The target was a pullulanase carbohydrate-binding module 41 domain-containing protein from Coriobacteriia.

Target sequence: MWAPALEPGSHASSYADATGAGTNYVYLVDAADDRGNVRELQLIFFGRESDGEGWLGIEARGGSGVRYRACEAAEAPAAARRALDR

Starting minibinder: MSDKEALKILKKYLKEIDKKKAKEIDEDFMLIVELMFERLAELVESGKLKKELSKLKVEVKIRRNHYGEDAGENFKKAMKHARKKLIKLLN

Predicted complex (target, then binder):
């Protein structure tokens, strides 16, 4: 699934990391698949906010983005891009 | 198991994590660390250490299920902080 990168301050919540390493940030993001189906996913950024740049490629499991990576907008399928620009 | 015995094991193990390359820290390795915290939490007799190990187990589980591209370096940093926190628990 794919989504635009999240605005740094758009996190739904945050919590102190149990290790003492810092604060973890929880984001709720609308992500689209290659057919243009949109659903909300939870992503967690550990010790930092999203940088808000580019796009994310996301592997989802249920309502969670279990794996994610930075990518360029061109990697996202056209159907996904159209669904999310709406 | 005494808190002191458990902390000796933890200090050594967490120090070894710091020596690993970030690319060696994958989802399977994080599971091993999670299970280690869980098992030690079960074996320690009582006190603050059991509670802290249970919290660390949960944190590792969350990280293993939200595996971002910088997860290896981030995990090493987190485990370095966890080691410092656990050492302070004795003092």
């Amino acid at each position: 699934m794919w989504a635009p990168a999240l605005e740094p301050g758009s996190h739904a919540s945050s919590y102190a990391d149990a290790t003492g390493a810092g604060t973890n940030y929880v984001y709720l993001v609308d992500a689209a698949d290659d057919r243009g189906n949109v659903r909300e996913l939870q992503l967690i950024f550990f010790g930092r906010e999203s940088d808000g740049e580019g796009w994310l490629g996301i592997e989802a499991r249920g309502g969670s983005g279990v794996r994610y990576r930075a990518c360029e907008a061109a990697e996202a399928p056209a159907a996904a891009r159209r669904a999310l620009d709406r | 198991m005494s808190d002191k015995e458990a902390l000796k094991i933890l200090k050594k193990y967490l120090k070894e994590i710091d020596k690993k390359k970030a690319k060696e820290i994958d989802e399977d390795f994080m599971l091993i660390v999670e299970l280690m915290f869980e098992r030690l939490a079960e074996l320690v007799e009582s006190g603050k250490l059991k509670k802290e190990l249970s919290k660390l187990k949960v944190e590792v589980k969350i990280r293993r299920n939200h595996y971002g591209e910088d997860a290896g370096e981030n995990f090493k940093k987190a485990m370095k902080h966890a080691r410092k926190k656990l050492i302070k628990l004795l003092n």

All structures and binding changes here were predicted by a computational model, not measured.

The first mutant changed the binder's isoleucine 62 to phenylalanine, arginine 63 to valine and glycine 68 to tryptophan, and was expected to hurt binding badly. Ile62 and Arg63, in the third helix, had rested against the target's Phe46, with Arg63 also forming a salt bridge to its Asp17. The mutant could not be placed reliably on the target. Added bulk and the lost charge were both plausible causes, and the starting design stayed.

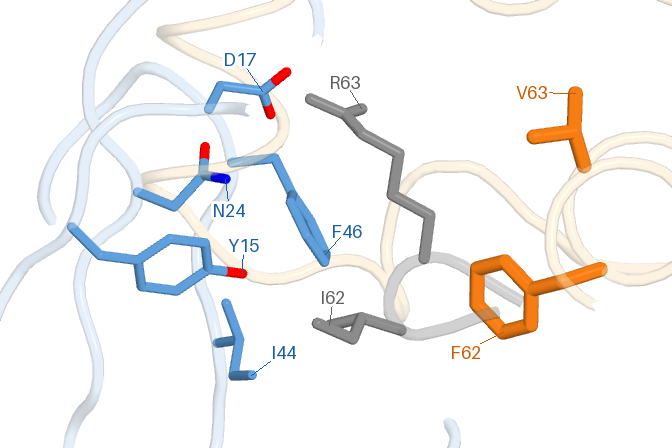
Isoleucine 62 to phenylalanine and arginine 63 to valine, overlaid on the earlier pose, with old side chains gray, new ones orange and target residues, including Asp17 and Phe46, blue. Each close-up shows one of several predicted models, with close polar atoms joined by dashes; the discussion ignores those that don't recur across predictions.

Changing isoleucine 62 to alanine, alone, was expected to help greatly. Alanine still touched the target's Phe46, while the binder's His66 gained contacts with target Gln42 and Gly65, although binder Ala82 lost a backbone hydrogen bond to target Thr19. The smaller side chain may have let the helix and following loop settle better against the target's strands. This became the best design so far.

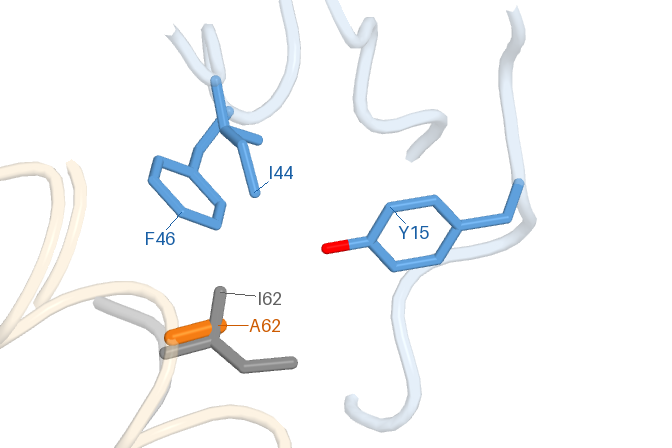
Isoleucine 62 to alanine, with target Tyr15, Ile44 and Phe46.

On that background came glutamate 45 to aspartate, tyrosine 67 to glutamine and glycine 68 to alanine, together expected to help by another large margin. Binder residue 45 made no lasting target contact in either form. In the loop after the third helix, Gln67 gave up tyrosine's packing against target Arg67 but kept the backbone hydrogen bonds to target Val66 and Tyr68. The new methyl group of Ala68 lay against that same Tyr68, which glycine had only grazed. Elsewhere, binder Glu27 gained a salt bridge to target Arg61. No substitution could take sole credit, and all three were carried into the new best design so far.

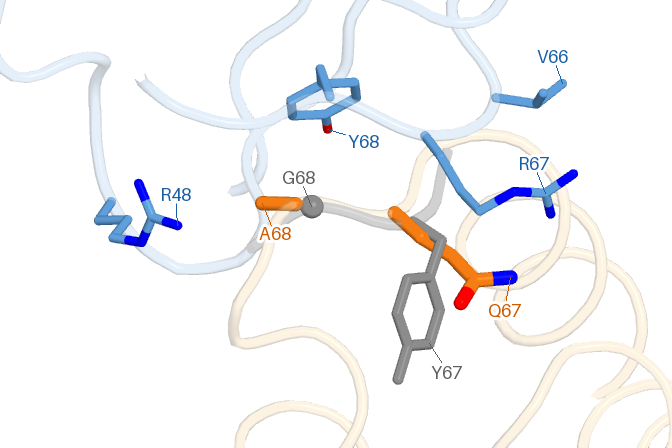
Tyrosine 67 to glutamine and glycine 68 to alanine, with target Val66, Arg67 and Tyr68.

Next, leucine 56 to glutamine, arginine 64 to threonine and glutamine 67 to tryptophan were expected to hurt severely. Binder Leu56 had covered Ala18 and Thr19 in a target loop, Arg64 had hardly reached the target, and Gln67 had paired with its strand. No trustworthy complex emerged, so the contacts could not explain the loss, and the mutant was dropped.

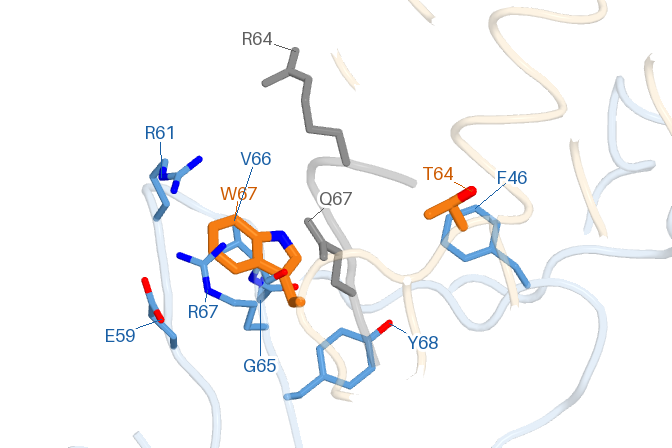
Glutamine 67 to tryptophan and arginine 64 to threonine, overlaid on the earlier pose near target Arg61, Val66, Arg67 and Tyr68.

A mutant combining leucine 56 to valine, asparagine 65 to phenylalanine and histidine 66 to methionine was also expected to hurt greatly. Val56 no longer reached target Ala18, though Phe65 added packing against target Ser64 and Val66. Met66 still lay against target Leu43 and Ile44, but lacked histidine's contact with Phe46 and its hydrogen bonds to Gln42 and Ser64. Extra hydrophobic surface perhaps could not replace those polar contacts, although the histidine's role was not isolated.

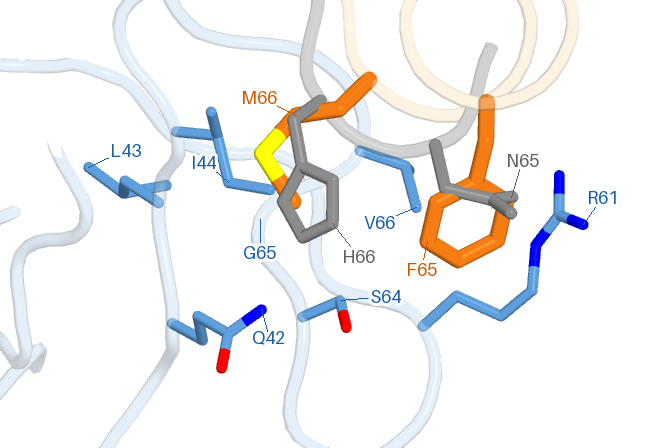
Histidine 66 to methionine and asparagine 65 to phenylalanine, with target Gln42, Leu43, Ile44, Ser64 and Val66.

Alanine 68 to leucine was expected to hurt substantially. Leucine kept the contact with target Tyr68 and reached Phe45 as well, but binder His66 lost its hydrogen bond to target Ser64. The larger side chain may have pushed the loop out of position. Alanine stayed.

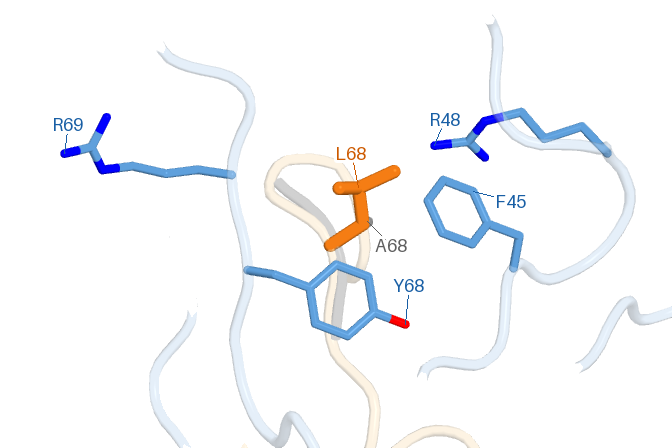
Alanine 68 to leucine, with target Phe45, Arg48, Tyr68 and Arg69.

In the fourth helix, methionine 79 to serine was expected to make little difference. Methionine had only brushed target Thr19, and serine made no persistent contact, so there was probably little to lose. The substitution was not kept.

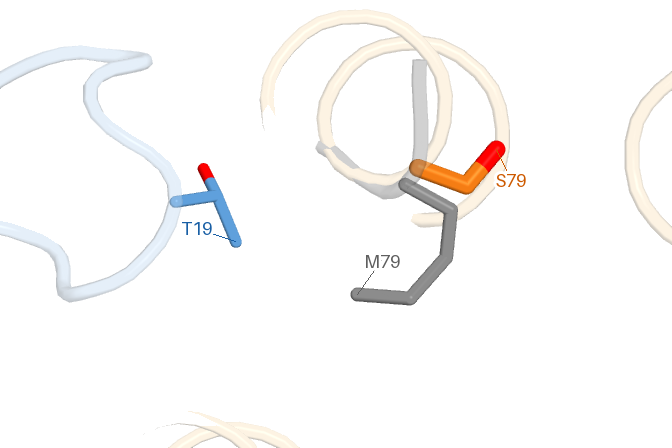
Methionine 79 to serine, with target Thr19.

Back in the loop, glutamate 69 to valine was expected to hurt a great deal. Glutamate had lain along target Arg69 and hydrogen-bonded to the backbone of its neighbors Tyr68 and Ala70. Valine retained only a glancing contact with Tyr68, and binder His66 again lost its bond to target Ser64. A branched, nonpolar side chain apparently could not hold this end of the loop against the strand.

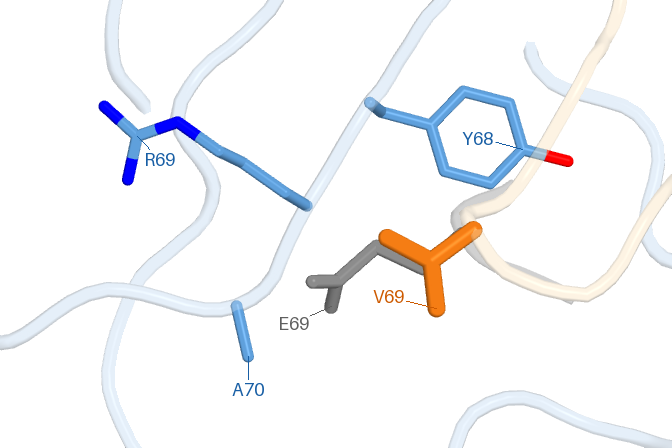
Glutamate 69 to valine, with target Tyr68, Arg69 and Ala70.

With leucine 10 to isoleucine, glutamate 52 to isoleucine and glutamate 69 to aspartate, binding was expected to stay about the same. The first two positions lay off the interface. Asp69 preserved glutamate's contacts with target Tyr68, Arg69 and Ala70, suggesting that an acidic group beside the arginine mattered more than side-chain length. The best design so far stood.

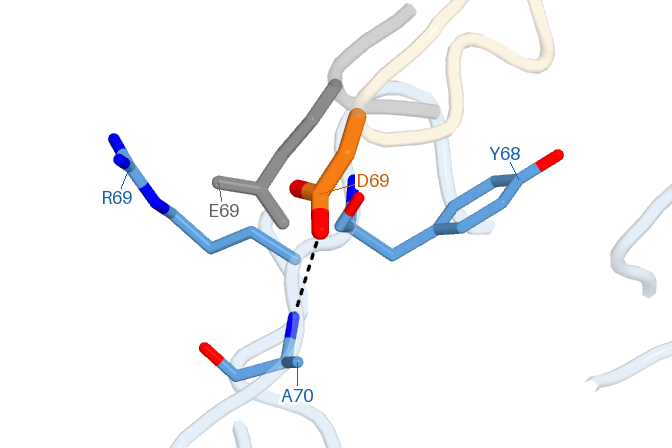
Glutamate 69 to aspartate, with target Tyr68, Arg69 and Ala70.

Leucine 7 to isoleucine, leucine 10 to isoleucine and isoleucine 17 to valine were expected neither to help nor to hurt. These conservative substitutions sat in the first helix, where neither old nor new residues engaged the target. None was carried forward.

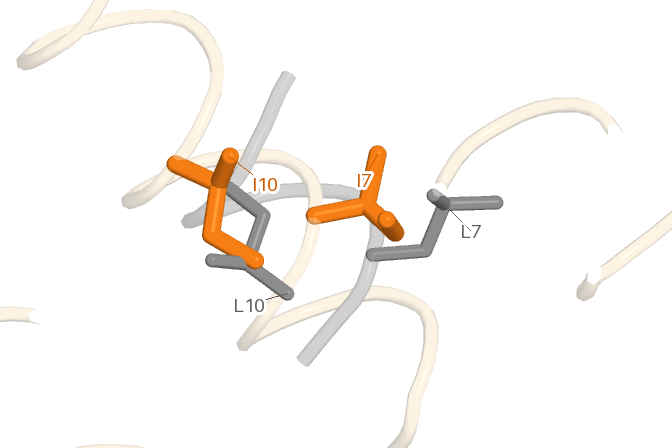
Leucine 7 to isoleucine and leucine 10 to isoleucine, with no target residue near enough to show.

Tried by itself, glutamine 67 to tryptophan was expected to hurt sharply. Trp67 kept the backbone pairing and added packing against target Arg67. However, that arginine lost its salt bridge with binder Glu27, and binder His66 lost hydrogen bonds to target Ser64 and Tyr68. The bulky indole seemed to gain its contact at its neighbors' expense.

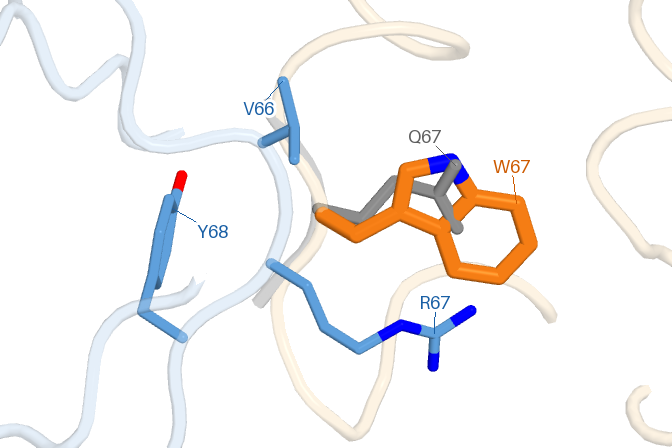
Glutamine 67 to tryptophan, with target Val66, Arg67 and Tyr68.

Glutamine 67 to phenylalanine was expected to leave binding much as it was. This ring also lay against target Arg67, and binder Glu27 lost its bridge to target Arg61, while His66 lost its bonds to target Gln42 and Ser64. Unlike tryptophan, though, phenylalanine spared Glu27's bridge to target Arg67 and His66's backbone bond to target Tyr68, possibly explaining why it was tolerated. Glutamine was retained.

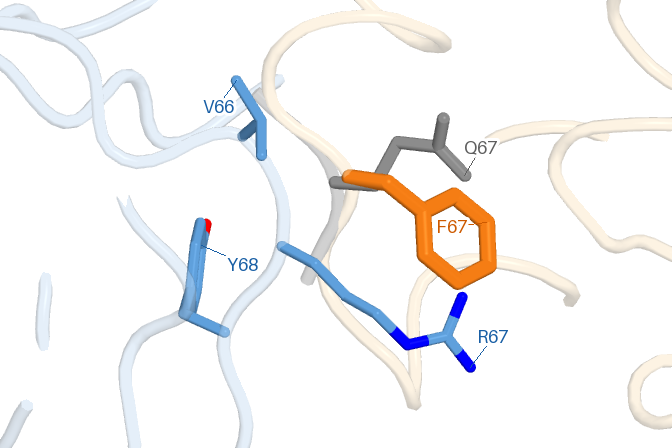
Glutamine 67 to phenylalanine, with target Val66, Arg67 and Tyr68.

For aspartate 70 to lysine, no appreciable change in binding was expected. Reversing this loop residue's charge removed a salt bridge to target Arg48 and left lysine without a regular partner. The bridge may have been worth little, or been offset by new packing of binder His66 and Ala68 against target Tyr68 and Phe45, respectively. Aspartate remained.

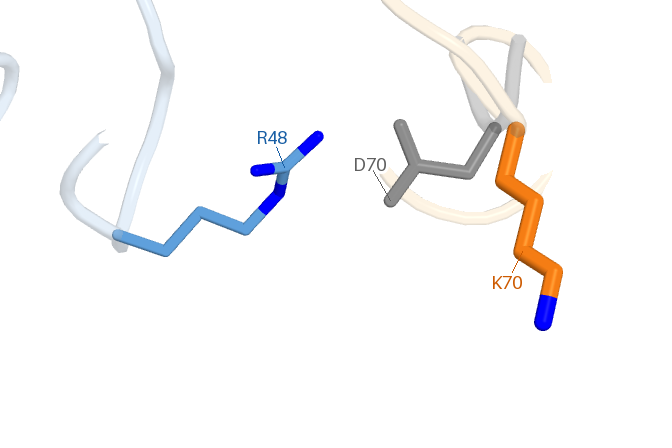
Aspartate 70 to lysine, with target Arg48.

Together, aspartate 45 to glutamate, alanine 62 to glutamine and glutamine 67 to histidine were expected to hurt heavily. Residue 45 stayed off the interface, Gln62 still met target Phe46, and His67 kept the backbone pairing while touching target Arg67. Binder Glu27 and His66 lost their links to target Arg61 and Ser64, but those losses had been tolerated with Phe67. Renewed bulk at position 62 was therefore a reasonable, unproven suspect.

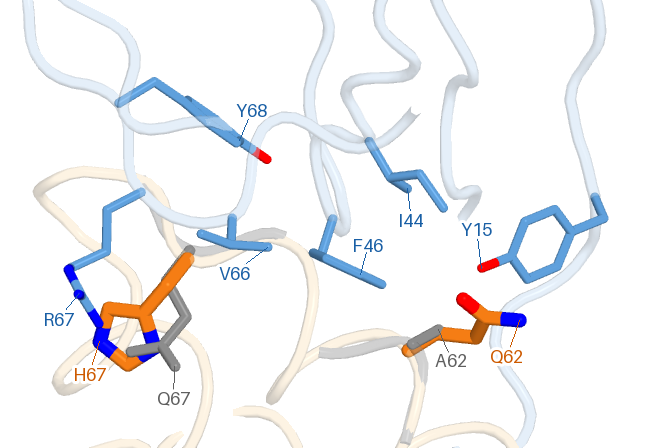
Glutamine 67 to histidine and alanine 62 to glutamine, with target Phe46, Val66, Arg67 and Tyr68.

Another mutant carried phenylalanine 29 to valine, glutamine 67 to phenylalanine and alanine 68 to glycine, and was expected to hurt greatly. Gly68 gave up alanine's packing against target Tyr68, which also lost its hydrogen bond with the backbone of binder His66. Since Phe67 alone had been neutral, a more flexible loop was one possible cause. Residue 29, in the second helix, had no stable target contact, but shrinking it might have disturbed the binder's fold.

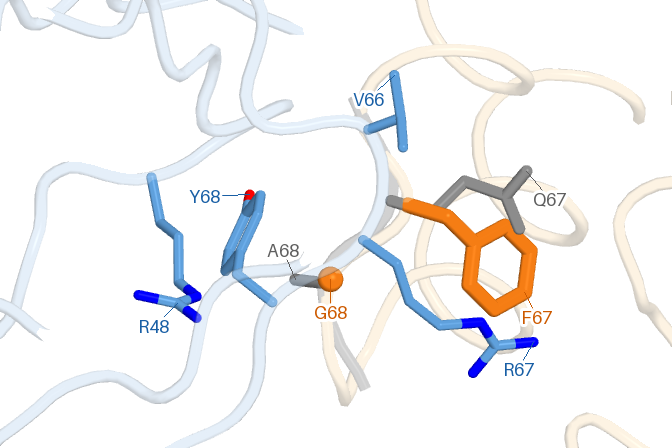
Glutamine 67 to phenylalanine and alanine 68 to glycine, with target Val66, Arg67 and Tyr68.

Lysine 85 to serine, in the fourth helix, was expected to be roughly neutral. Lysine had donated a hydrogen bond to the backbone of target Ala18, whereas serine merely skimmed Thr19. That bond from a long, flexible side chain was apparently dispensable, and the best design so far was unchanged.

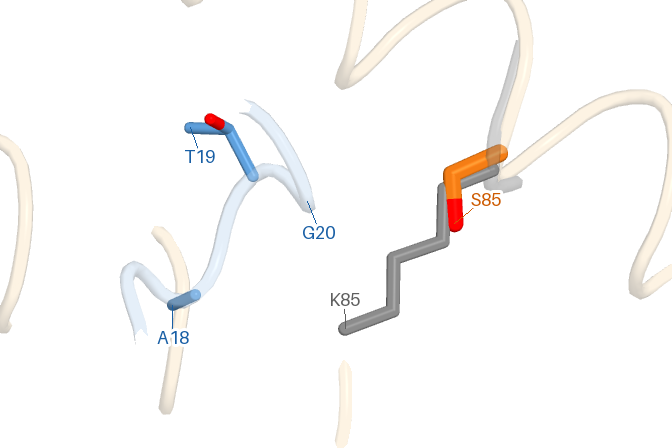
Lysine 85 to serine, with target Ala18, Thr19 and Gly20.

The best design overall was the third mutant, carrying glutamate 45 to aspartate, isoleucine 62 to alanine, tyrosine 67 to glutamine and glycine 68 to alanine. Its interface was modelled with confidence, and it was predicted to bind far better than the starting design.

Final sequence: MSDKEALKILKKYLKEIDKKKAKEIDEDFMLIVELMFERLAELVDSGKLKKELSKLKVEVKARRNHQAEDAGENFKKAMKHARKKLIKLLN

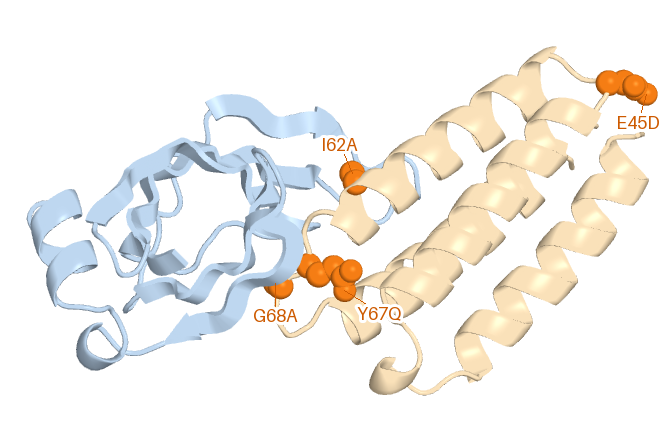
The final complex, with the target pale blue, the binder pale orange and side chains that differ from the start as orange spheres.

The predictions favored a binder whose loop residues 66 to 69 ran along the target strand from Val66 to Ala70, held by backbone hydrogen bonds. Within that loop, they favored histidine at 66 for combined packing and hydrogen bonding, although it was never replaced alone; glutamine at 67, with phenylalanine tolerated; alanine at 68; and either acidic residue at 69. The clearest single gain came from a small side chain at binder position 62, facing target Phe46.

Around this center, binder Arg63 paired with target Asp17, binder Glu27 with target Arg61 and Arg67, and binder Leu56 and the fourth helix covered the target loop around Thr19. Those salt-bridging residues and Leu56 were never changed individually, while binder Asp70, Met79 and Lys85 each accepted a replacement. The predictions argued against bulk at 62 or 68, tryptophan at 67 and valine at 69. Above all, they favored side chains that let the loop keep its fit along the strand over those that simply touched more of the target.